# Nanobody substitutions against a YokE-like PH domain

The target was a YokE-like PH domain-containing protein from Cerasibacillus.

Target sequence, possibly one domain of the protein: MKLLAVQPYIKVQRKITTIKQTKENDQREMRLYDDRVLTKYHEFLIEDVFDMSYRNIGEYGGLLYLHTVKGVYSYQVTSTPQDFIDTFKKTFKKKR

Starting nanobody, numbered sequentially along the chain: QVQLQESGGGLVQAGGSLRLSCAASGNLFGLITMGWYRQAPGKERELVAGITSSGSTYYADSVKGRFTISRDNAKNTVYLQMNSLKPEDTAVYYCAVYLDPSRSRYEPEAYWGQGTQVTVSS

Structure prediction before any mutation:
């Protein structure tokens, strides 16, 4: 599988580990491969991802949505994910 | 709170057409997508088509080229034009709306209609 694009994202999680941090705002990455999208906790086959969209919610960020066979998943992003979305659409989604 | 009113289902012969409508009422702040799912007897509910708040459309492979989703923003209504219907399209069709009114949610809220039966006879 070939890596095509990377999108950093933030996810607030409750962690019960040896490191008790109330916020774990580390470098999670959404990785777009030629056959799948990988996140820390999910793997989506490309055929199961129908679209990606972005909502700017202001105050330094927005939400990246994956539209999948299982529903819509959201990921908080601090930078506009336009290059990531464009790469996905150019690679896997033709006009109409 | 969001309410969805579906219409347009029914019985049709194979090769025929139907047009489904889904009128959304209530507060659509945070709208991600509106769309249609279907559930046939003995199968799991599956996505048919969706249209995002920006107007981009997406379709399941099984309906591409035959079904068209569209939206009338003035009426907050989504339509599914179903052409070249096949018996395997027989299912209950559900309108769905995904919202994320909160900026901190990880799972958008989904709202569902009652469903409308589509039956395609051979």

All structures and effects described here came from computational predictions, and none was measured.

## Trial 1: T52S

Once T52S was in the sequence, predicted affinity was much lower. The binder's T52, in CDR2, had only grazed target D51 and H67, and the serine variant could not be placed reliably. Such faint contacts did not explain why removing a methyl group cost so much.

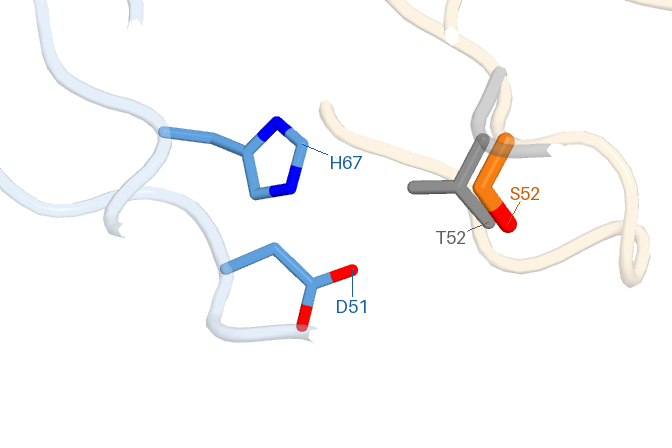
T52S overlaid on the earlier pose near target D51 and H67, with the old side chain gray, the new one orange and target residues blue. Throughout, dashed lines are the polar contacts of just the one model drawn; the text goes by what most predictions agree on, which may be fewer bonds.

## Trial 2: G30D/I32P/D100Y/Y106D

The G30D/I32P/D100Y/Y106D variant's predicted engagement with the target faded. The pose shifted, and the new aspartates at 30 in CDR1 and 106 in CDR3 formed salt bridges with target R55 and K11. However, P32 lost the isoleucine's contact with target Y65, and Y100 gave up the aspartate's hydrogen bonds to target R55 and Y65. The new charge pairs apparently did not compensate.

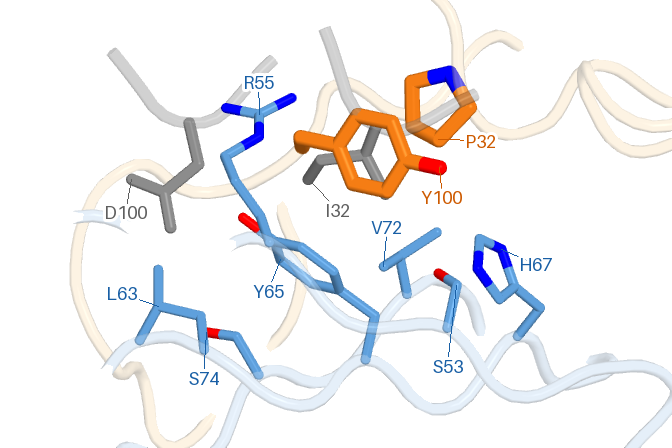
D100Y and I32P with target R55, Y65, H67 and V72.

## Trial 3: G30N/T33S/Y98K/R103K

When G30N/T33S/Y98K/R103K was made, predicted recognition of the target deteriorated. No dependable complex emerged. The binder's T33 had rested against target H67, R103 against target I57, and Y98, in CDR3, against target G71 and V72. A charged, flexible lysine was plausibly a poor replacement for that ring, though its effect was not isolated.

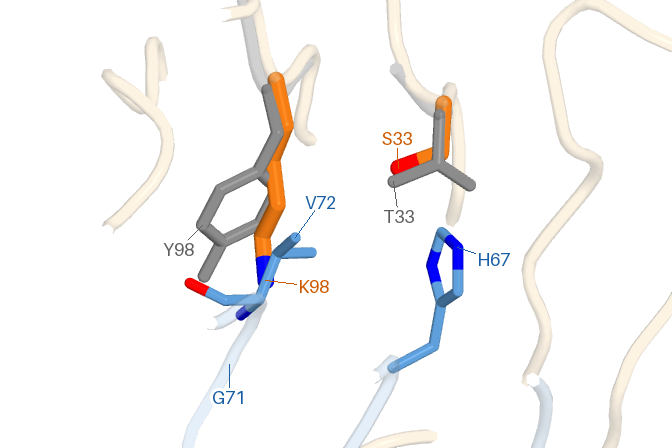
Y98K and T33S overlaid on the earlier pose, with target H67, G71 and V72.

## Trial 4: T33V/T52V/Y58R/E107K

T33V/T52V/Y58R/E107K was predicted to bind far more weakly than the running best. Its position on the target was uncertain. The most connected residue replaced was Y58, in CDR2, which had lain against target F50, D51 and H67 and hydrogen-bonded to the histidine. Losing that ring was one possible cause among the substitutions.

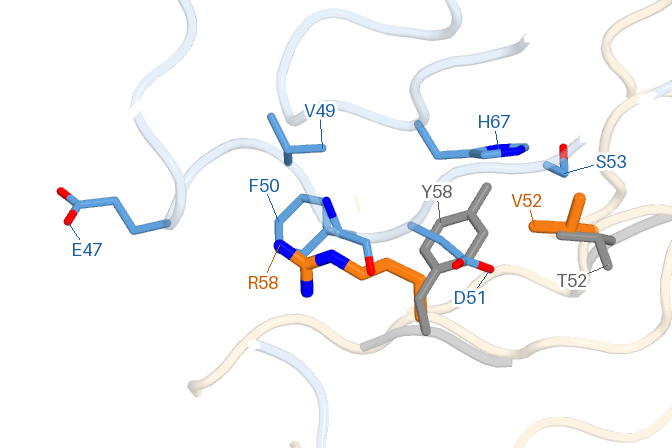
Y58R and T52V overlaid on the earlier pose, with target F50, D51 and H67.

## Trial 5: S102D

With S102D in place, predicted affinity was essentially unchanged. Neither serine nor aspartate at this CDR3 position contacted the target consistently, so the added charge presumably had little to act on. The starting design remained the running best.

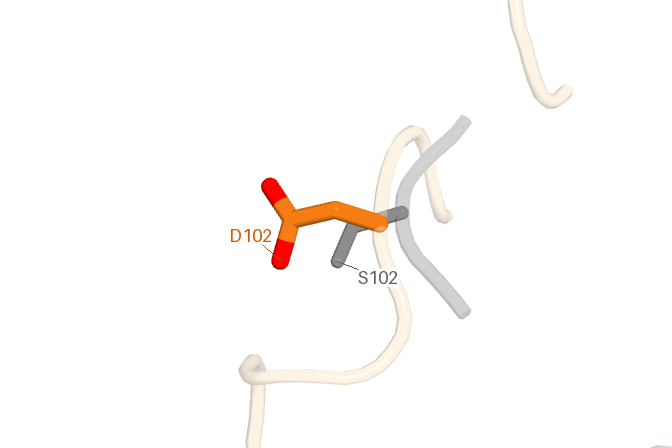
S102D, with no target residue close enough to be drawn.

## Trial 6: Y58I

The Y58I variant's modelled engagement weakened. It could not be positioned with confidence. Isoleucine kept hydrophobic character but offered neither a flat face for target F50 and H67 nor a hydroxyl, suggesting that this site needed more than a nonpolar side chain.

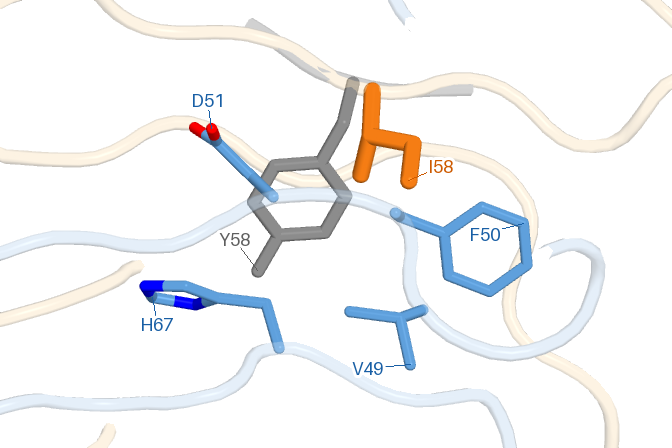
Y58I overlaid on the earlier pose, with target F50, D51 and H67.

## Trial 7: T33S/T52S/Y98W

On making T33S/T52S/Y98W, predicted recognition improved, and this became the running best. The binder settled into a shifted pose. Its W98 covered target G71 and V72 as tyrosine had, while S33, in CDR1, made only light contact. S52 now sat against target D51 and H67, and both it and the binder's S54 hydrogen-bonded to D51.

The framework also reached the target's V69 loop, with Y37 bonding to its backbone and L47 leaving target F50 for V69. The binder's Y58 lost its hydrogen bond to H67 and lay against F50 and V69. Since T52S alone had been harmful, its effect evidently depended on the accompanying substitutions.

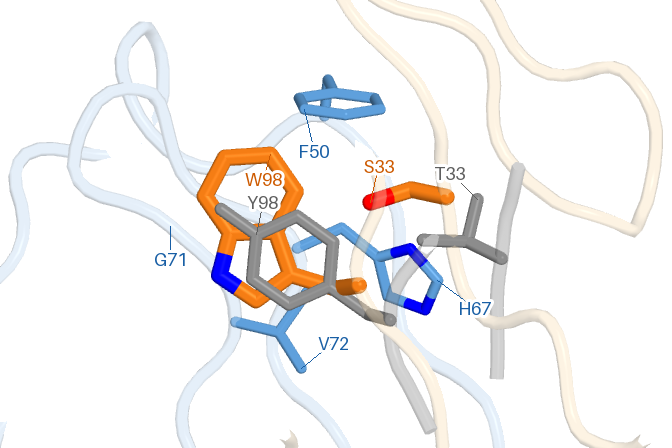
Y98W and T33S with target F50, H67, G71 and V72.

## Trial 8: S56N

S56N was predicted to bind about as strongly as the running best, and was not kept. The CDR2 serine already touched target D51, and asparagine added a hydrogen bond to it. That bond may have gained little because it merely replaced bonds to water.

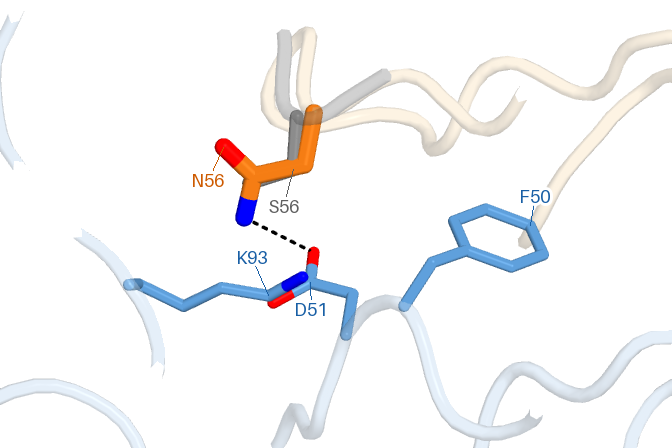
S56N with target F50, D51 and K93.

## Trial 9: W98I

Once W98I was introduced, predicted affinity was far lower. Isoleucine still touched target V72 but no longer covered G71, and the binder's Y37 lost its bond to the V69 backbone. Glycine leaves the main chain exposed, a surface that a broad ring probably covered better than a short, branched side chain.

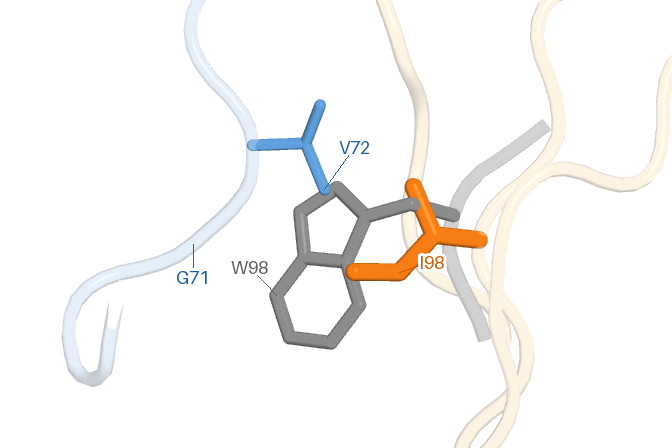
W98I with target G71 and V72.

## Trial 10: W98Y

The W98Y variant's predicted engagement declined. Tyrosine retained contact with target G71 and V72, yet the bond from binder Y37 to target V69 disappeared again. This reversion isolated tryptophan's contribution alongside the serines at 33 and 52. Its larger ring may have helped seat the framework against the target loop.

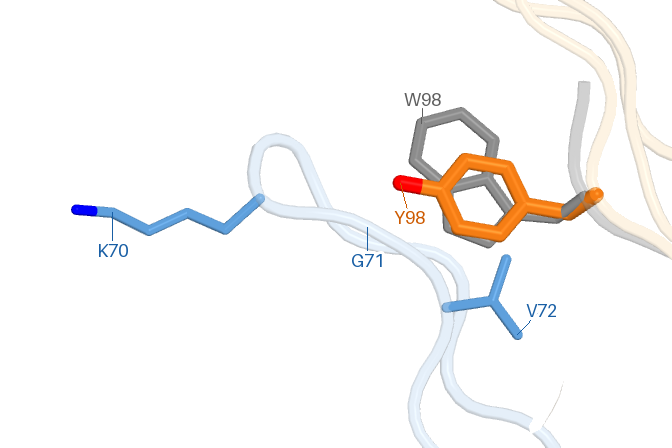
W98Y with target K70, G71 and V72.

## Trial 11: I51V/S52N/S56W/W98Q

With I51V/S52N/S56W/W98Q made, modelled recognition deteriorated. In the binder, V51 made no consistent contact, N52 kept a hydrogen bond to target D51, and W56 reached target K89 and K93. Y58 regained its bond to target H67. But Q98 missed target G71, and the bonds from binder Y37 and S54 were lost. The outcome fitted the other replacements of W98 and left the value of W56 unresolved.

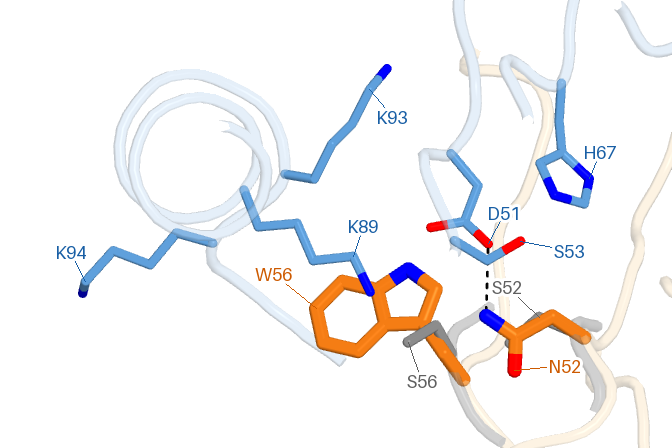
S56W and S52N with target D51, H67, K89 and K93, the old binder laid onto the new pose.

## Trial 12: I32Y/W98M/D100L

I32Y/W98M/D100L was expected to bind much more weakly than the running best. No trustworthy pose was found. The binder's I32 had fitted against target Y65 and V72, and D100 had by now formed a salt bridge with R55 alongside its hydrogen bond to Y65. Leucine could supply neither polar interaction, and the tryptophan was gone too, so several causes were plausible.

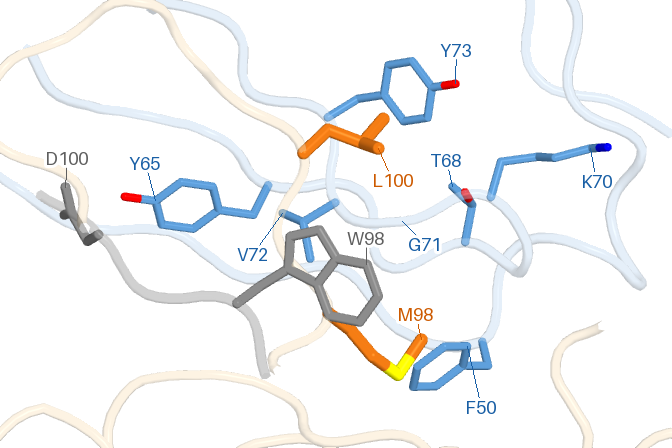
D100L and W98M overlaid on the earlier pose, with target Y65, G71 and V72.

## Trial 13: Y58M/Y106H/P108R

Once Y58M/Y106H/P108R was in the sequence, computed affinity was sharply lower. The pose moved, with M58 touching target H67 in place of F50 and V69. In CDR3, Y106 had made a backbone hydrogen bond with target S74, and P108 had nestled against Y65, V72 and S74. Neither replacement held a consistent contact, and the binder's S52 and S54 also released target D51.

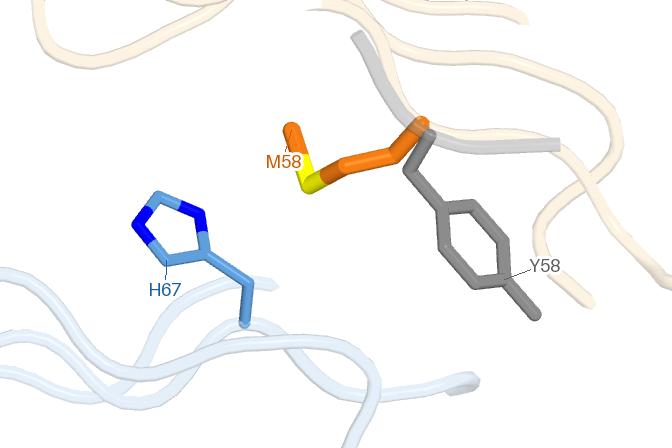
Y58M with target H67, the old binder laid onto the new pose.

## Trial 14: Y58M

The Y58M variant's predicted engagement fell steeply. Methionine alone was thus enough for a large loss, and it left the binding position in doubt. Its flexible chain probably could not reproduce the ring's fit against target F50 and V69.

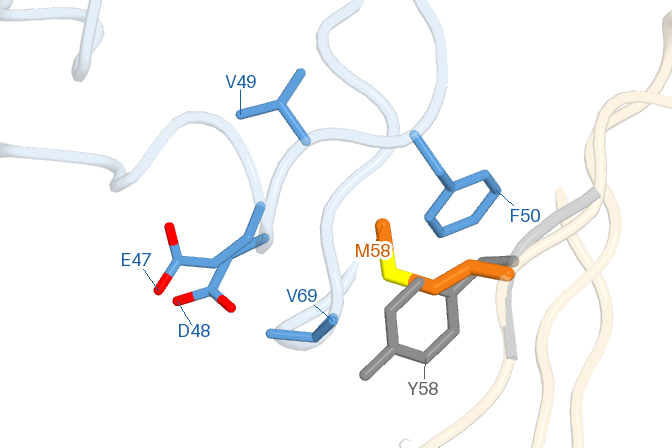
Y58M with target D48, F50 and V69.

## Trial 15: Y58G

When Y58G was made, predicted recognition deteriorated greatly. Glycine scarcely reached target F50 and lost V69, and the binder's Y37 no longer bonded to that valine's backbone. The tyrosine therefore seemed to support the neighboring framework contact as well as its own.

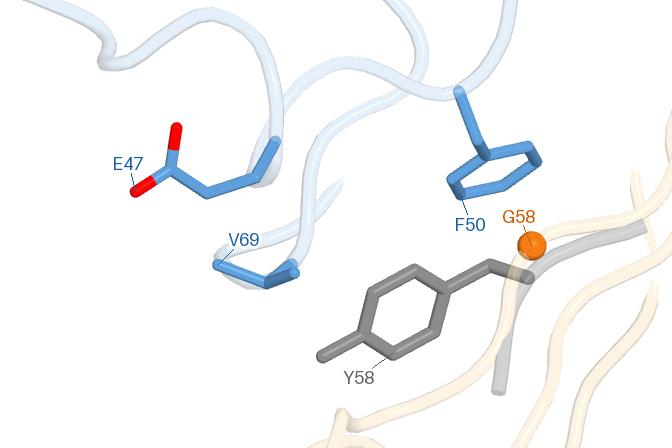
Y58G with target E47, F50 and V69.

## Trial 16: S54K

S54K was predicted to bind more weakly than the running best. The CDR2 serine had hydrogen-bonded to target D51, whereas lysine only brushed target S53. Although opposite in charge to the aspartate, it formed no salt bridge, perhaps because it was too long for the spacing that suited serine.

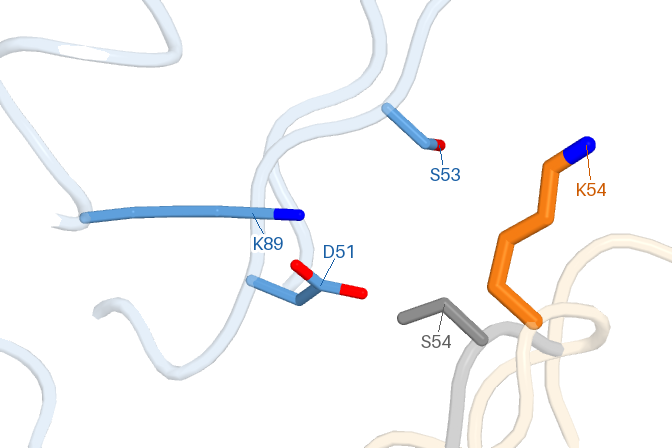
S54K with target D51, S53 and K89.

## Trial 17: Y58L/R105L/P108F

With Y58L/R105L/P108F in place, predicted affinity was much lower. The complex could not be modelled reliably. Replacing the binder's R105 removed a positive charge near target R14, which might have eased repulsion, but the Y58 ring and the compact P108 went with it. Given the single substitutions at 58, that loss could have sufficed, so F108 could not be judged separately.

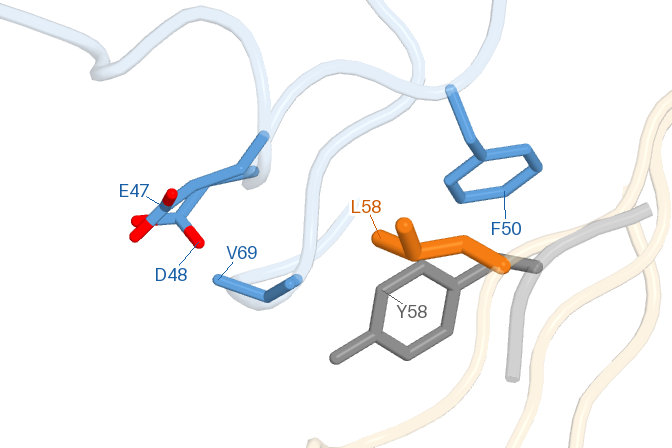
Y58L with target D48, F50 and V69.

## Trial 18: D100E

The D100E variant's predicted engagement intensified greatly, making it the running best. Glutamate preserved the salt bridge to target R55 and the hydrogen bond to Y65, and now also lay along the arginine. The binder's P101 gained contact with target L63 and Y65, and its Y106 with target Q76. The extra methylene likely let CDR3 settle more closely while keeping the charge pair.

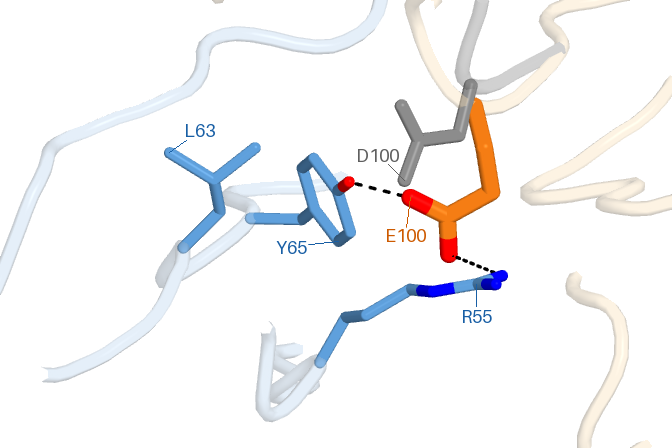
D100E with target R55, L63 and Y65.

## Trial 19: S56Y/Y106Q/E107D/P108Y

On making S56Y/Y106Q/E107D/P108Y, predicted recognition improved, and all of these substitutions were kept. The binder's Y56 extended beyond target D51 to K89 and K93, whose long side chains offered surface for a ring.

In CDR3, Q106 gave up the tyrosine's contacts with target V12, S74 and Q76. D107, where glutamate had hardly touched S74, hydrogen-bonded to that serine and made a backbone hydrogen bond with target Y65. Y108 retained the proline's partners and added a bond to the target's V72 backbone. These gains apparently outweighed the losses, which included the bond from binder S54 to target D51, but no single substitution could be credited.

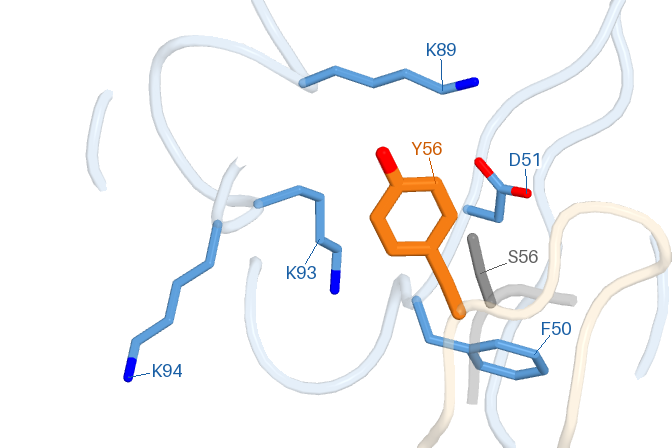
S56Y with target F50, D51, K89 and K93.

## What the predictions favored

The best design overall carried T33S/T52S/S56Y/Y98W/D100E/Y106Q/E107D/P108Y. It had a confidently modelled interface and was predicted to bind far better than the starting nanobody.

Final sequence: QVQLQESGGGLVQAGGSLRLSCAASGNLFGLISMGWYRQAPGKERELVAGISSSGYTYYADSVKGRFTISRDNAKNTVYLQMNSLKPEDTAVYYCAVWLEPSRSRQDYEAYWGQGTQVTVSS

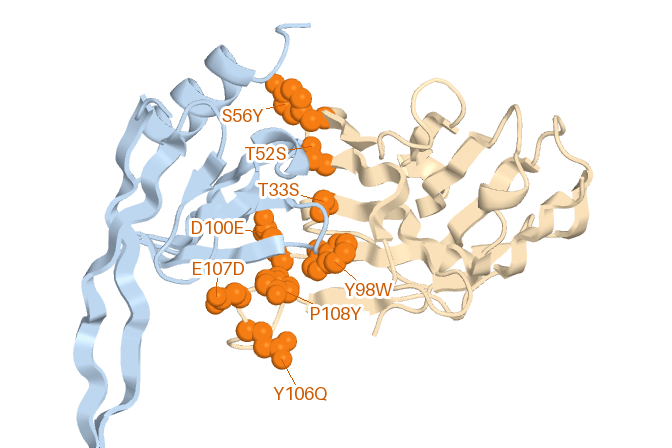
The whole final complex, with the target pale blue, the binder pale orange and side chains that differ from the start as orange spheres.

The predictions most clearly favored tryptophan at binder position 98 over target G71 and V72, tyrosine at 58 against F50 and V69, and glutamate at 100 paired with R55. Around these, the binder's I32 covered target Y65, H67 and V72, while framework Y37 and L47 held the V69 loop.

Other preferences rested only on combined substitutions: serine at 33 beside target F50 and H67, serine at 52 bonding to D51, tyrosine at 56 against K89 and K93, and aspartate at 107 with tyrosine at 108 along the strands bearing Y65, V72 and S74.

The predictions argued against smaller side chains at 98, nonaromatic ones at 58, lysine at 54 and T52S on its own, and variants that removed the acid at 100 also fared worse. An added hydrogen bond or salt bridge was no guarantee of a gain. What this target appeared to want was broad aromatic rings over its exposed backbone and nonpolar patches, with an acid long enough to pair comfortably with R55.